Side-chain choices for a minibinder against glycerol-3-phosphate dehydrogenase

The surface covered by this binder lies mainly near the C-terminus of glycerol-3-phosphate dehydrogenase (gpsA) from Methanothermobacter thermautotrophicus. Helices and an adjoining loop there present nonpolar side chains among charged ones. The binder, a helical protein of 105 residues, meets this surface chiefly with its third and fourth helices.

Target sequence: MMVTVIGAGSFGTAIAQVLSWNAEMVRLMARRSEVVENINRTRENSAYHPGVKLRDNIEATLMDGSVLEESEYVFMAVPSGNLRSIVRSMNSSLEDKKIVSCIKGIEHPGLKTMSSVIREETGSRTVFSISGPNFADELIRGMTSGITVGASTRYAREIAGLLKSPRIILDHSENVEGVEFCGILKNVYAVAMGILDGQITGENHRHSLLTLCFREMNLILNEMGYGELHDRFCGFGDFLLTSTTDKSRNRTLGLMLGKKMRLSEDSTITIESLRSIRAIRELTEGLELPVLEMVYQTMQEPENVNLYIREFQERISRPEF

Starting binder sequence: SEKEKIVEEFQKRMEEARKLLEEAAETGDREQAEELIEEAWEIAREARDYAEELGDPKLEHRAWYMEEEIARTHSEIAKEFGDKRQARKSWRIFYRAWRQIYKLE

Folding the sequences together gives this model.
């Protein structure tokens, strides 16, 4: 089976390597010819994964819908903001493909999941998702990773076969958009944990706040009909990874805000966080979400972070029983 | 009427900026992308001026969303070509637009 991965960034290259163990050939579409030549000539994507040798059955190409002719599955790993234009440019070539989104973003404005964007532009009914605690540098090196497959059972088995490895642990949900929302929500709450870590120390306190963040994430999931996903790799696993590790760019953004530092040099992560926070706030209008409110206020007026944390603490200290 | 003409000019600028931005996102040529982004910025600023002249909160909201989107696109291009200085500049512009949208809500 031939598989195509669209997007040769950090995660796209990592997932191509995973797929290469099970597919006859993996086509990896890149935007720049330098990346294509680097991969094809040296078996590396040095810009994103220096020193990692890619398997010989990965073949890089430029963005070209005609390359998709022989592929049955297409994995999308482009930035969320670029997804609609890329899918539109390849529209007819994608219509009959089984498409798996690897993207943990939401289209703004319009508040559309990546699977929704793909369905709108292609008319395809075979659009799926994957998400989990998957730092790309660990995934590409064959380190153990958990992945949730968002697809109907028939297609989930096919996708599982493409991802199969001794080091890949899979779980499944038929709720494609629920898997995607887990990936979006955990980033917002990772920022929240960063802000709180920047102001408050102590492991009892930190773990109490982790609990409150996860409860709020689950409240949102329940309200949207995705409550079953809370204990999957895309839910608890990814939330825990991104809220507790120094490698998490969203937690780092929060930490800088909480410490009243100049915001991150990694501006693209910061932009994605701002878009996600606003999108989630709009989707959850009418819900009482004190953690989200604290994050949103802090992002708007970071100089007042002490006030917003104090207001948050006063609100959560009132017994609900 | 004069108000209707201003709204028409606003809509023209918004559509033109959107098309320039899409082209900038699609090109693999760094210099061409930068030229298209600069042109999109100029046109978006003109659209915002029309929206402010009208005093119409809905049009002002749309103008800031366009500036936010141009800044996001420019940040992605800067990251792709390893231009950390431009990425930081684009972030500051994005953040200003993001805060303006909040104030209009």
């Amino acid at each position: 089976m031939m598989v195509t991965v669209i997007g040769a960034g950090s995660f796209g290259t990592a997932i191509a390597q995973v797929l290469s163990w099970n597919a006859e050939m993996v086509r990896l579409m890149a935007r720049r010819s330098e990346v294509v030549e680097n991969i094809n000539r040296t078996r590396e994507n040095s810009a994103y994964h220096p020193g990692v040798k890619l398997r010989d059955n990965i073949e890089a190409t430029l963005m070209d819908g005609s390359v998709l002719e022989e592929s049955e599955y297409v994995f999308m790993a482009v930035p969320s903001g670029n997804l609609r234009s890329i899918v539109r440019s390849m529209n007819s070539s994608l219509e009959d493909k089984k498409i798996v989104s690897c993207i943990k973003g939401i289209e703004h404005p319009g508040l559309k999941t990546m699977s929704s964007v793909i369905r709108e532009e292609t008319g395809s009914r075979t659009v799926f998702s994957i998400s989990g605690p998957n730092f790309a540098d660990e995934l590409i090196r064959g380190m153990t990773s958990g992945i949730t497959v968002g697809a109907s059972t028939r297609y989930a088995r096919e996708i599982a076969g493409l991802l199969k490895s001794p080091r890949i642990i899979l779980d499944h949900s038929e709720n494609v958009e629920g898997v995607e929302f887990c990936g979006i929500l955990k980033n917002v709450y990772a920022v929240a944990m960063g802000i709180l870590d920047g102001q408050i120390t102590g492991e009892n306190h930190r773990h109490s706040l982790l609990t409150l963040c996860f409860r709020e994430m689950n409240l949102i999931l329940n309200e949207m009909g995705y409550g079953e996903l809370h204990d999957r790799f895309c839910g608890f696993g990814d939330f825990l990874l991104t809220s507790t590790t120094d490698k998490s760019r969203n937690r780092t953004l929060g930490l800088m805000l909480g410490k009243k530092m100049r915001l991150s040099e990694d501006s693209t992560i910061t932009i994605e966080s701002l878009r996600s926070i606003r999108a989630i706030r709009e989707l959850t209008e009418g819900l009482e979400l004190p953690v989200l409110e604290m994050v949103y206020q802090t992002m708007q007026e970071p100089e007042n972070v002490n006030l917003y944390i104090r207001e948050f603490q006063e609100r959560i200290s009132r017994p609900e029983f | 009427s004069e108000k209707e003409k201003i709204v028409e000019e606003f809509q023209k600028r918004m559509e033109e900026a959107r098309k320039l931005l899409e082209e900038a996102a699609e090109t693999g040529d760094r210099e061409q992308a930068e030229e298209l982004i600069e042109e999109a910025w100029e046109i978006a600023r003109e659209a915002r001026d029309y929206a402010e002249e009208l005093g119409d909160p809905k049009l002002e909201h749309r103008a800031w969303y366009m500036e936010e989107e141009i800044a996001r696109t420019h940040s992605e291009i800067a990251k792709e070509f390893g231009d950390k200085r431009q990425a930081r500049k684009s972030w500051r512009i994005f953040y200003r637009a993001w805060r303006q949208i909040y104030k209009l809500e």

Every structure and every effect on binding described here comes from calculation, with no experiment behind it. Each step makes one or more replacements in the reference, meaning the best design so far, and is compared with it.

What happens with F94V, in helix 4, where the binder's phenylalanine rests against target I271, L274 and R275? The variant is a poorer predicted binder, and the starting design stays the reference. The calculation cannot place this variant on the target with confidence, so the contacts of V94 are unknown. A reasonable inference is that the short, branched valine cannot cover the nonpolar surface that the ring reaches.

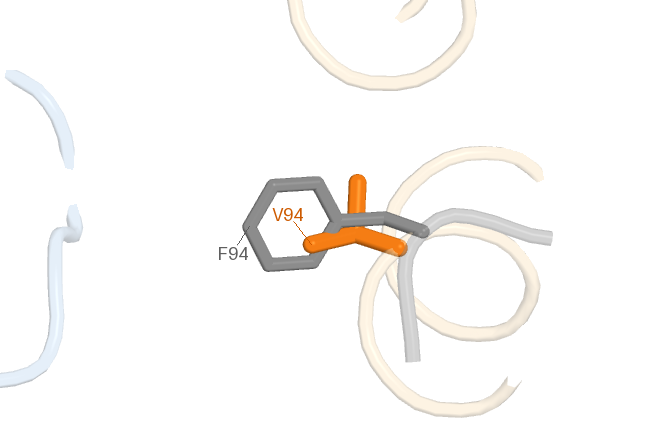
Close-up of F94V, in a colour scheme that shows the old side chain in gray, the new one in orange and any target residues in blue. Dashes in these pictures mark polar contacts in a single prediction; some don't hold up in repeat predictions, and the text doesn't count them.

How does the binder respond to H61K, at a helix 3 histidine that has no steady contact with the target? Predicted binding is about the same, and the replacement is not kept. The lysine only grazes target E282. Their charges are complementary, but such a marginal contact probably contributes little.

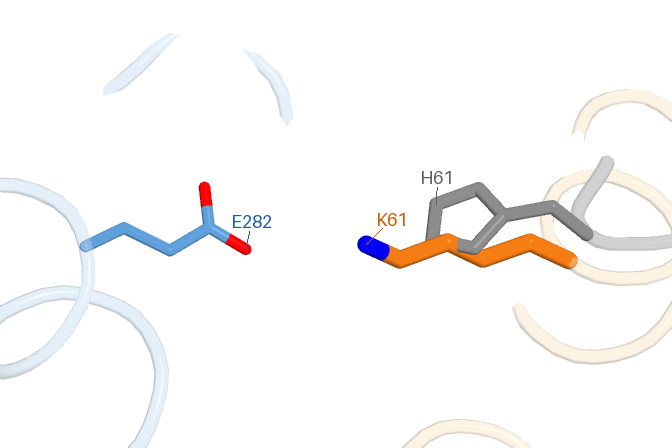
Close-up of H61K with target E282.

What does H61R do in place of that same unengaged histidine? It is favored by the calculation, and this variant becomes the reference. R61 forms a salt bridge with target E282. Since lysine carries the same charge, the difference probably lies in geometry: arginine reaches a little farther, and its flat guanidinium group offers more ways to hydrogen bond with a carboxylate.

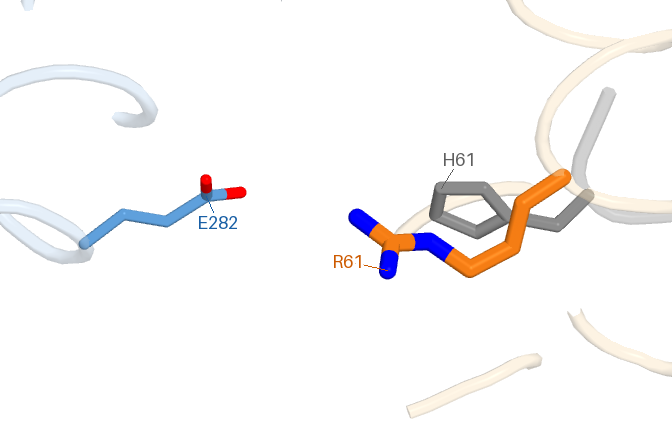
Close-up of H61R with target E282.

What follows from S75L, in helix 3, where the serine hydrogen bonds to target S267? The calculation has no real preference, so the reference keeps its serine. Leucine gives up the hydrogen bond and lies against target D266 and I271, while elsewhere the salt bridge from binder R61 drops out. The new packing may simply balance what is lost.

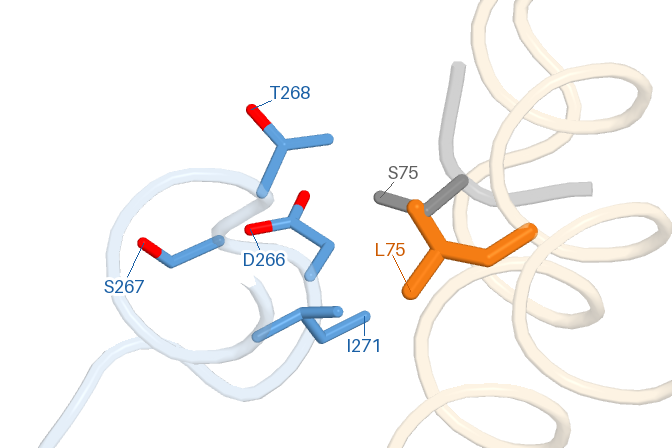
Close-up of S75L with target D266, S267, T268 and I271.

How does S75N, a polar replacement for the serine bonded to target S267, compare with the reference? Predicted stability is essentially unchanged, and asparagine is not carried forward. N75 touches target I271 but does not preserve the bond to S267. This looks like another exchange of one modest contact for another.

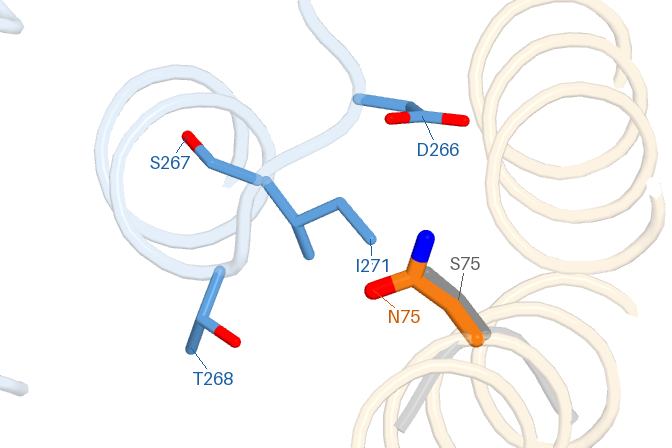
Close-up of S75N with target D266, S267, T268 and I271.

What is the effect of T27E, in helix 1, where the threonine makes a backbone hydrogen bond to target R31? The variant is neither favored nor disfavored by the calculation, and the reference stands. E27 finds no lasting partner. Binder A25 also loses its bond to target R31, and binder E22 its salt bridge to target R88. Either these helix 1 contacts matter little, or gains elsewhere, such as a hydrogen bond from binder E76 to target T268, offset them.

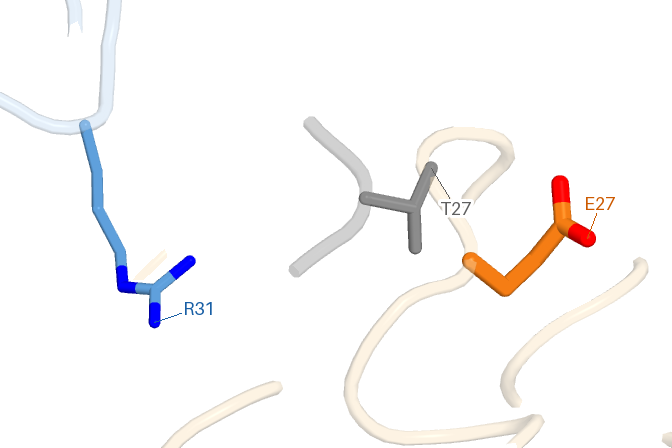
Close-up of T27E with target R31.

What happens when S75F puts an aromatic ring in place of the serine that bonds to target S267? This replacement is predicted to stabilize the complex, and it joins H61R in the reference. F75 lies across target D266, S267, T268 and I271, where the loop runs into a helix. The broad ring covers more of this stretch than leucine or asparagine does, which may explain why it alone repays the lost hydrogen bond. The gain comes even though the salt bridge from binder R61 is absent in this model.

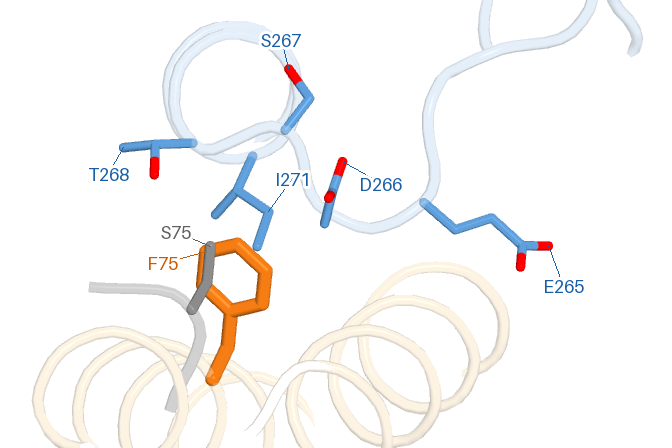
Close-up of S75F with target E265, D266, S267, T268 and I271.

What comes of pairing E22D with F75G, when binder E22 forms a salt bridge from helix 1 to target R88 and F75 covers target D266, S267, T268 and I271? The pair is strongly disfavored by the calculation, and neither replacement is kept. No reliable bound arrangement emerges, so new contacts cannot be described. Glycine removes the ring and tends to loosen a helix, while aspartate shortens the reach of the acid. The glycine is the more plausible cause, but this step does not separate the two.

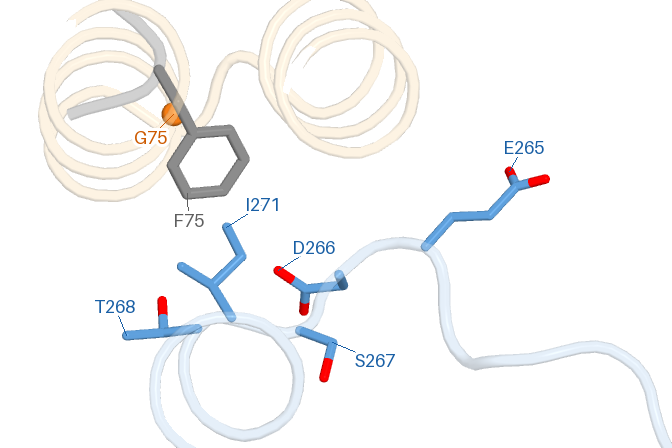
Close-up of F75G with target E265, D266, S267, T268 and I271.

How do R72V and Y95M fare together? In helix 3, binder R72 touches target G81, I271 and R275, sitting close to the like charge of R275. In helix 4, Y95 rests on target L274 and hydrogen bonds to the backbone of M299. The combination is predicted to destabilize the complex and is set aside. V72 retains only the contact with R275, and M95 still meets L274 but has no hydroxyl for the backbone bond. Any relief of charge repulsion seems to be outweighed by lost packing and hydrogen bonding, though the share of each replacement is unknown.

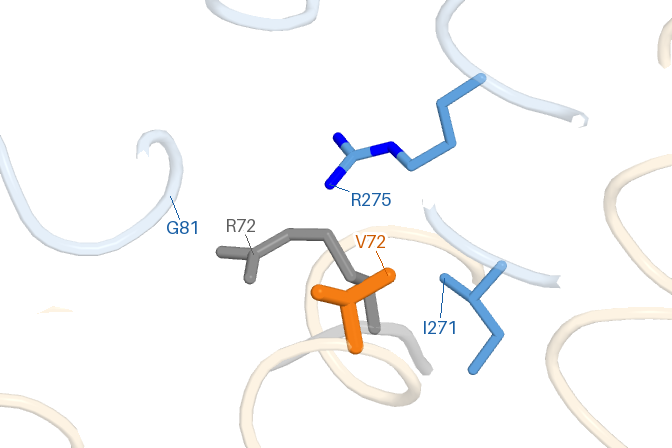
Close-up of R72V with target G81, I271 and R275.

What about R72W combined with W98V? Binder R72 again starts against target G81, I271 and R275. W98, in helix 4, spreads over target L274, R278, Y296, M299 and Q300, and hydrogen bonds to the backbone of L274. The result is a poorer predicted binder, so the reference is unchanged. W72 contacts I271, while V98 only brushes L274, R278 and Q300. Vacating the broad site of W98 is a likely cost, and it prevents a separate judgment of tryptophan at position 72.

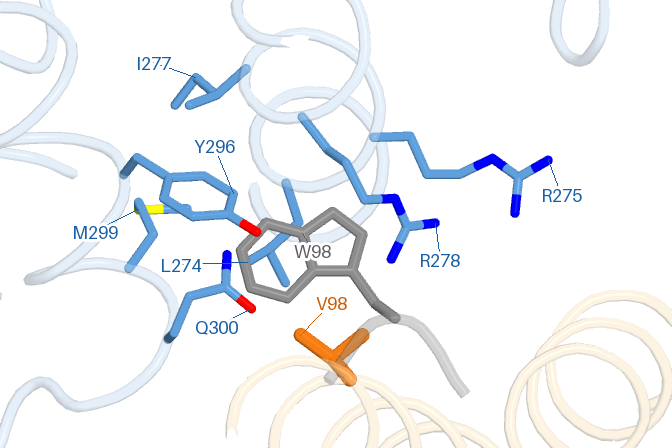
Close-up of W98V with target residues including L274, R278, Y296, M299 and Q300.

What do Y65W and R72Y do together in helix 3? Binder Y65 lies against target H108, P109 and R278 and hydrogen bonds to H108 and E282, while R72 still touches target G81, I271 and R275. This variant is a far better predicted binder, and both replacements enter the reference. W65 contacts target P109, L111, R278 and E282. Y72 fits against target I271, E272 and R275 and hydrogen bonds to E272, and the salt bridge from binder R61 to target E282 returns. The larger ring at 65 may bury more surface, while tyrosine at 72 may remove repulsion without sacrificing packing. Neither is tested alone, so the credit belongs to the pair.

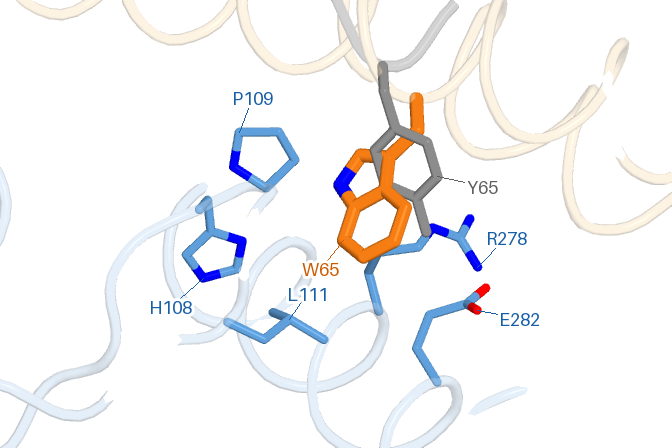
Close-up of Y65W with target H108, P109, L111, R278 and E282.

How does the end of helix 4 respond to R99T and Y102T, where binder R99 touches target Q300 and Y102 touches target Y296 and Q300? Predicted binding hardly moves, and the pair is not adopted. T99 has no consistent contact, but T102 stays against Y296 and Q300 and hydrogen bonds to both. A small polar side chain may be able to stand in for the ring at this edge.

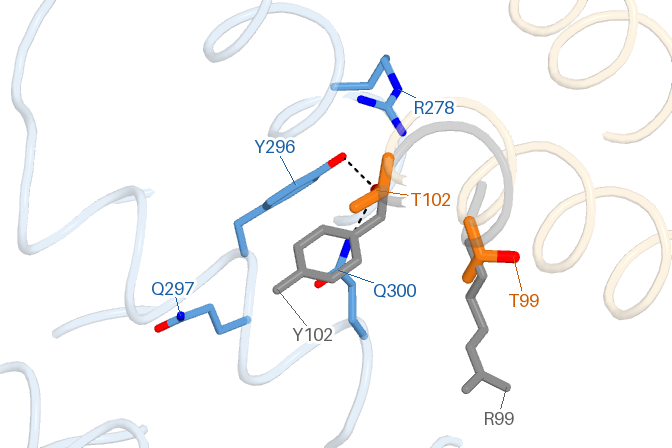
Close-up of R99T and Y102T with target R278, Y296, Q297 and Q300.

What happens when E22Q and R88N turn two charged side chains into amides? Binder E22 forms a salt bridge with target R88, and the binder's own R88, in helix 4, forms salt bridges with target E265 and D266. The calculation disfavors the variant, so both charges stay in the reference. Q22 still hydrogen bonds to target R88, whereas N88 scarcely reaches the acidic loop. Weaker electrostatic attraction is a likely explanation, at either site or both.

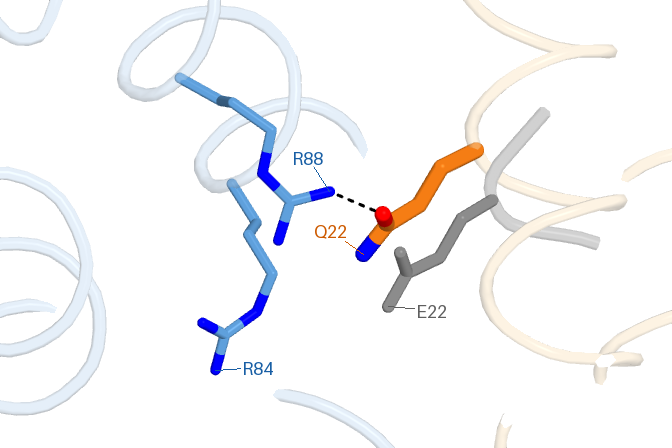
Close-up of E22Q with target R84 and R88.

What does R99Y change, at the helix 4 arginine that leans on target Q300? The variant is about level with the reference in predicted binding and is not kept. Tyrosine leans on Q300 as well. Together with the threonine variant, this suggests that position 99 makes few demands on its side chain.

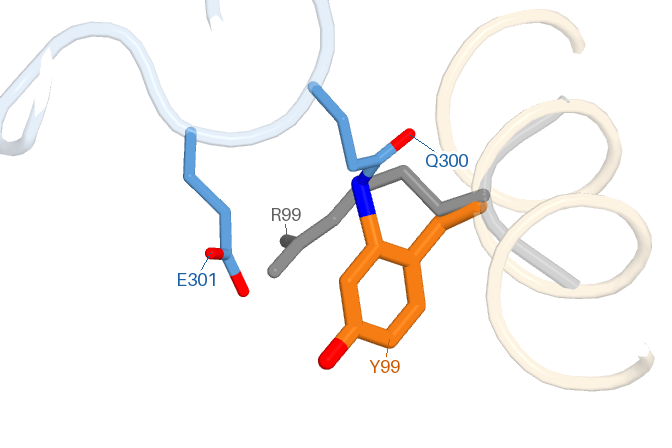
Close-up of R99Y with target Q300 and E301.

The best design of the series carries H61R, Y65W, R72Y and S75F. It is a far better predicted binder than the starting design, and its interface is modelled with confidence.

Final binder sequence: SEKEKIVEEFQKRMEEARKLLEEAAETGDREQAEELIEEAWEIAREARDYAEELGDPKLERRAWWMEEEIAYTHFEIAKEFGDKRQARKSWRIFYRAWRQIYKLE

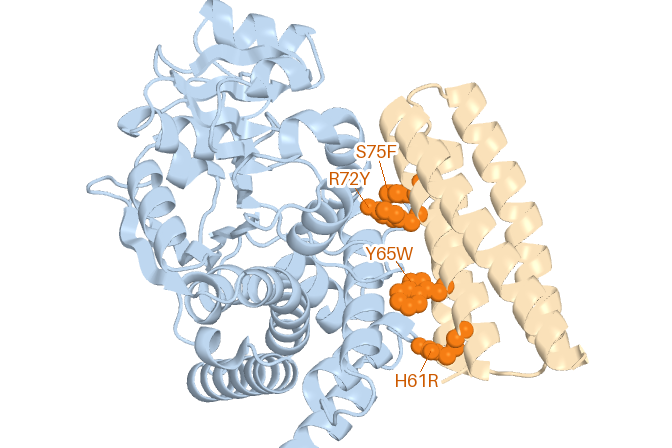
The whole final complex, with the target in pale blue, the binder in pale orange and the side chains that differ from the start as orange spheres.

For this target, the predictions favor large aromatic side chains on helices 3 and 4, gathered around the target helix that bears I271, L274, R275 and R278. Single replacements support phenylalanine at binder positions 75 and 94. Paired replacements support tryptophan at 65 with tyrosine at 72 and, less directly, keeping Y95 and W98, which combine packing with hydrogen bonds to the target backbone. Binder W91 also packs broadly in the model, although it is never varied.

Around this core, the predictions favor long side chains of complementary charge: arginine at binder position 61 for target E282 and, judged as a pair, arginine at 88 for target E265 and D266 with glutamate at 22 for target R88. Binder positions 27, 99 and 102 appear to tolerate the replacements tried. The changes to avoid are those found in the disfavored variants, chiefly shrinking core side chains to valine or glycine and neutralizing binder E22 and R88 together.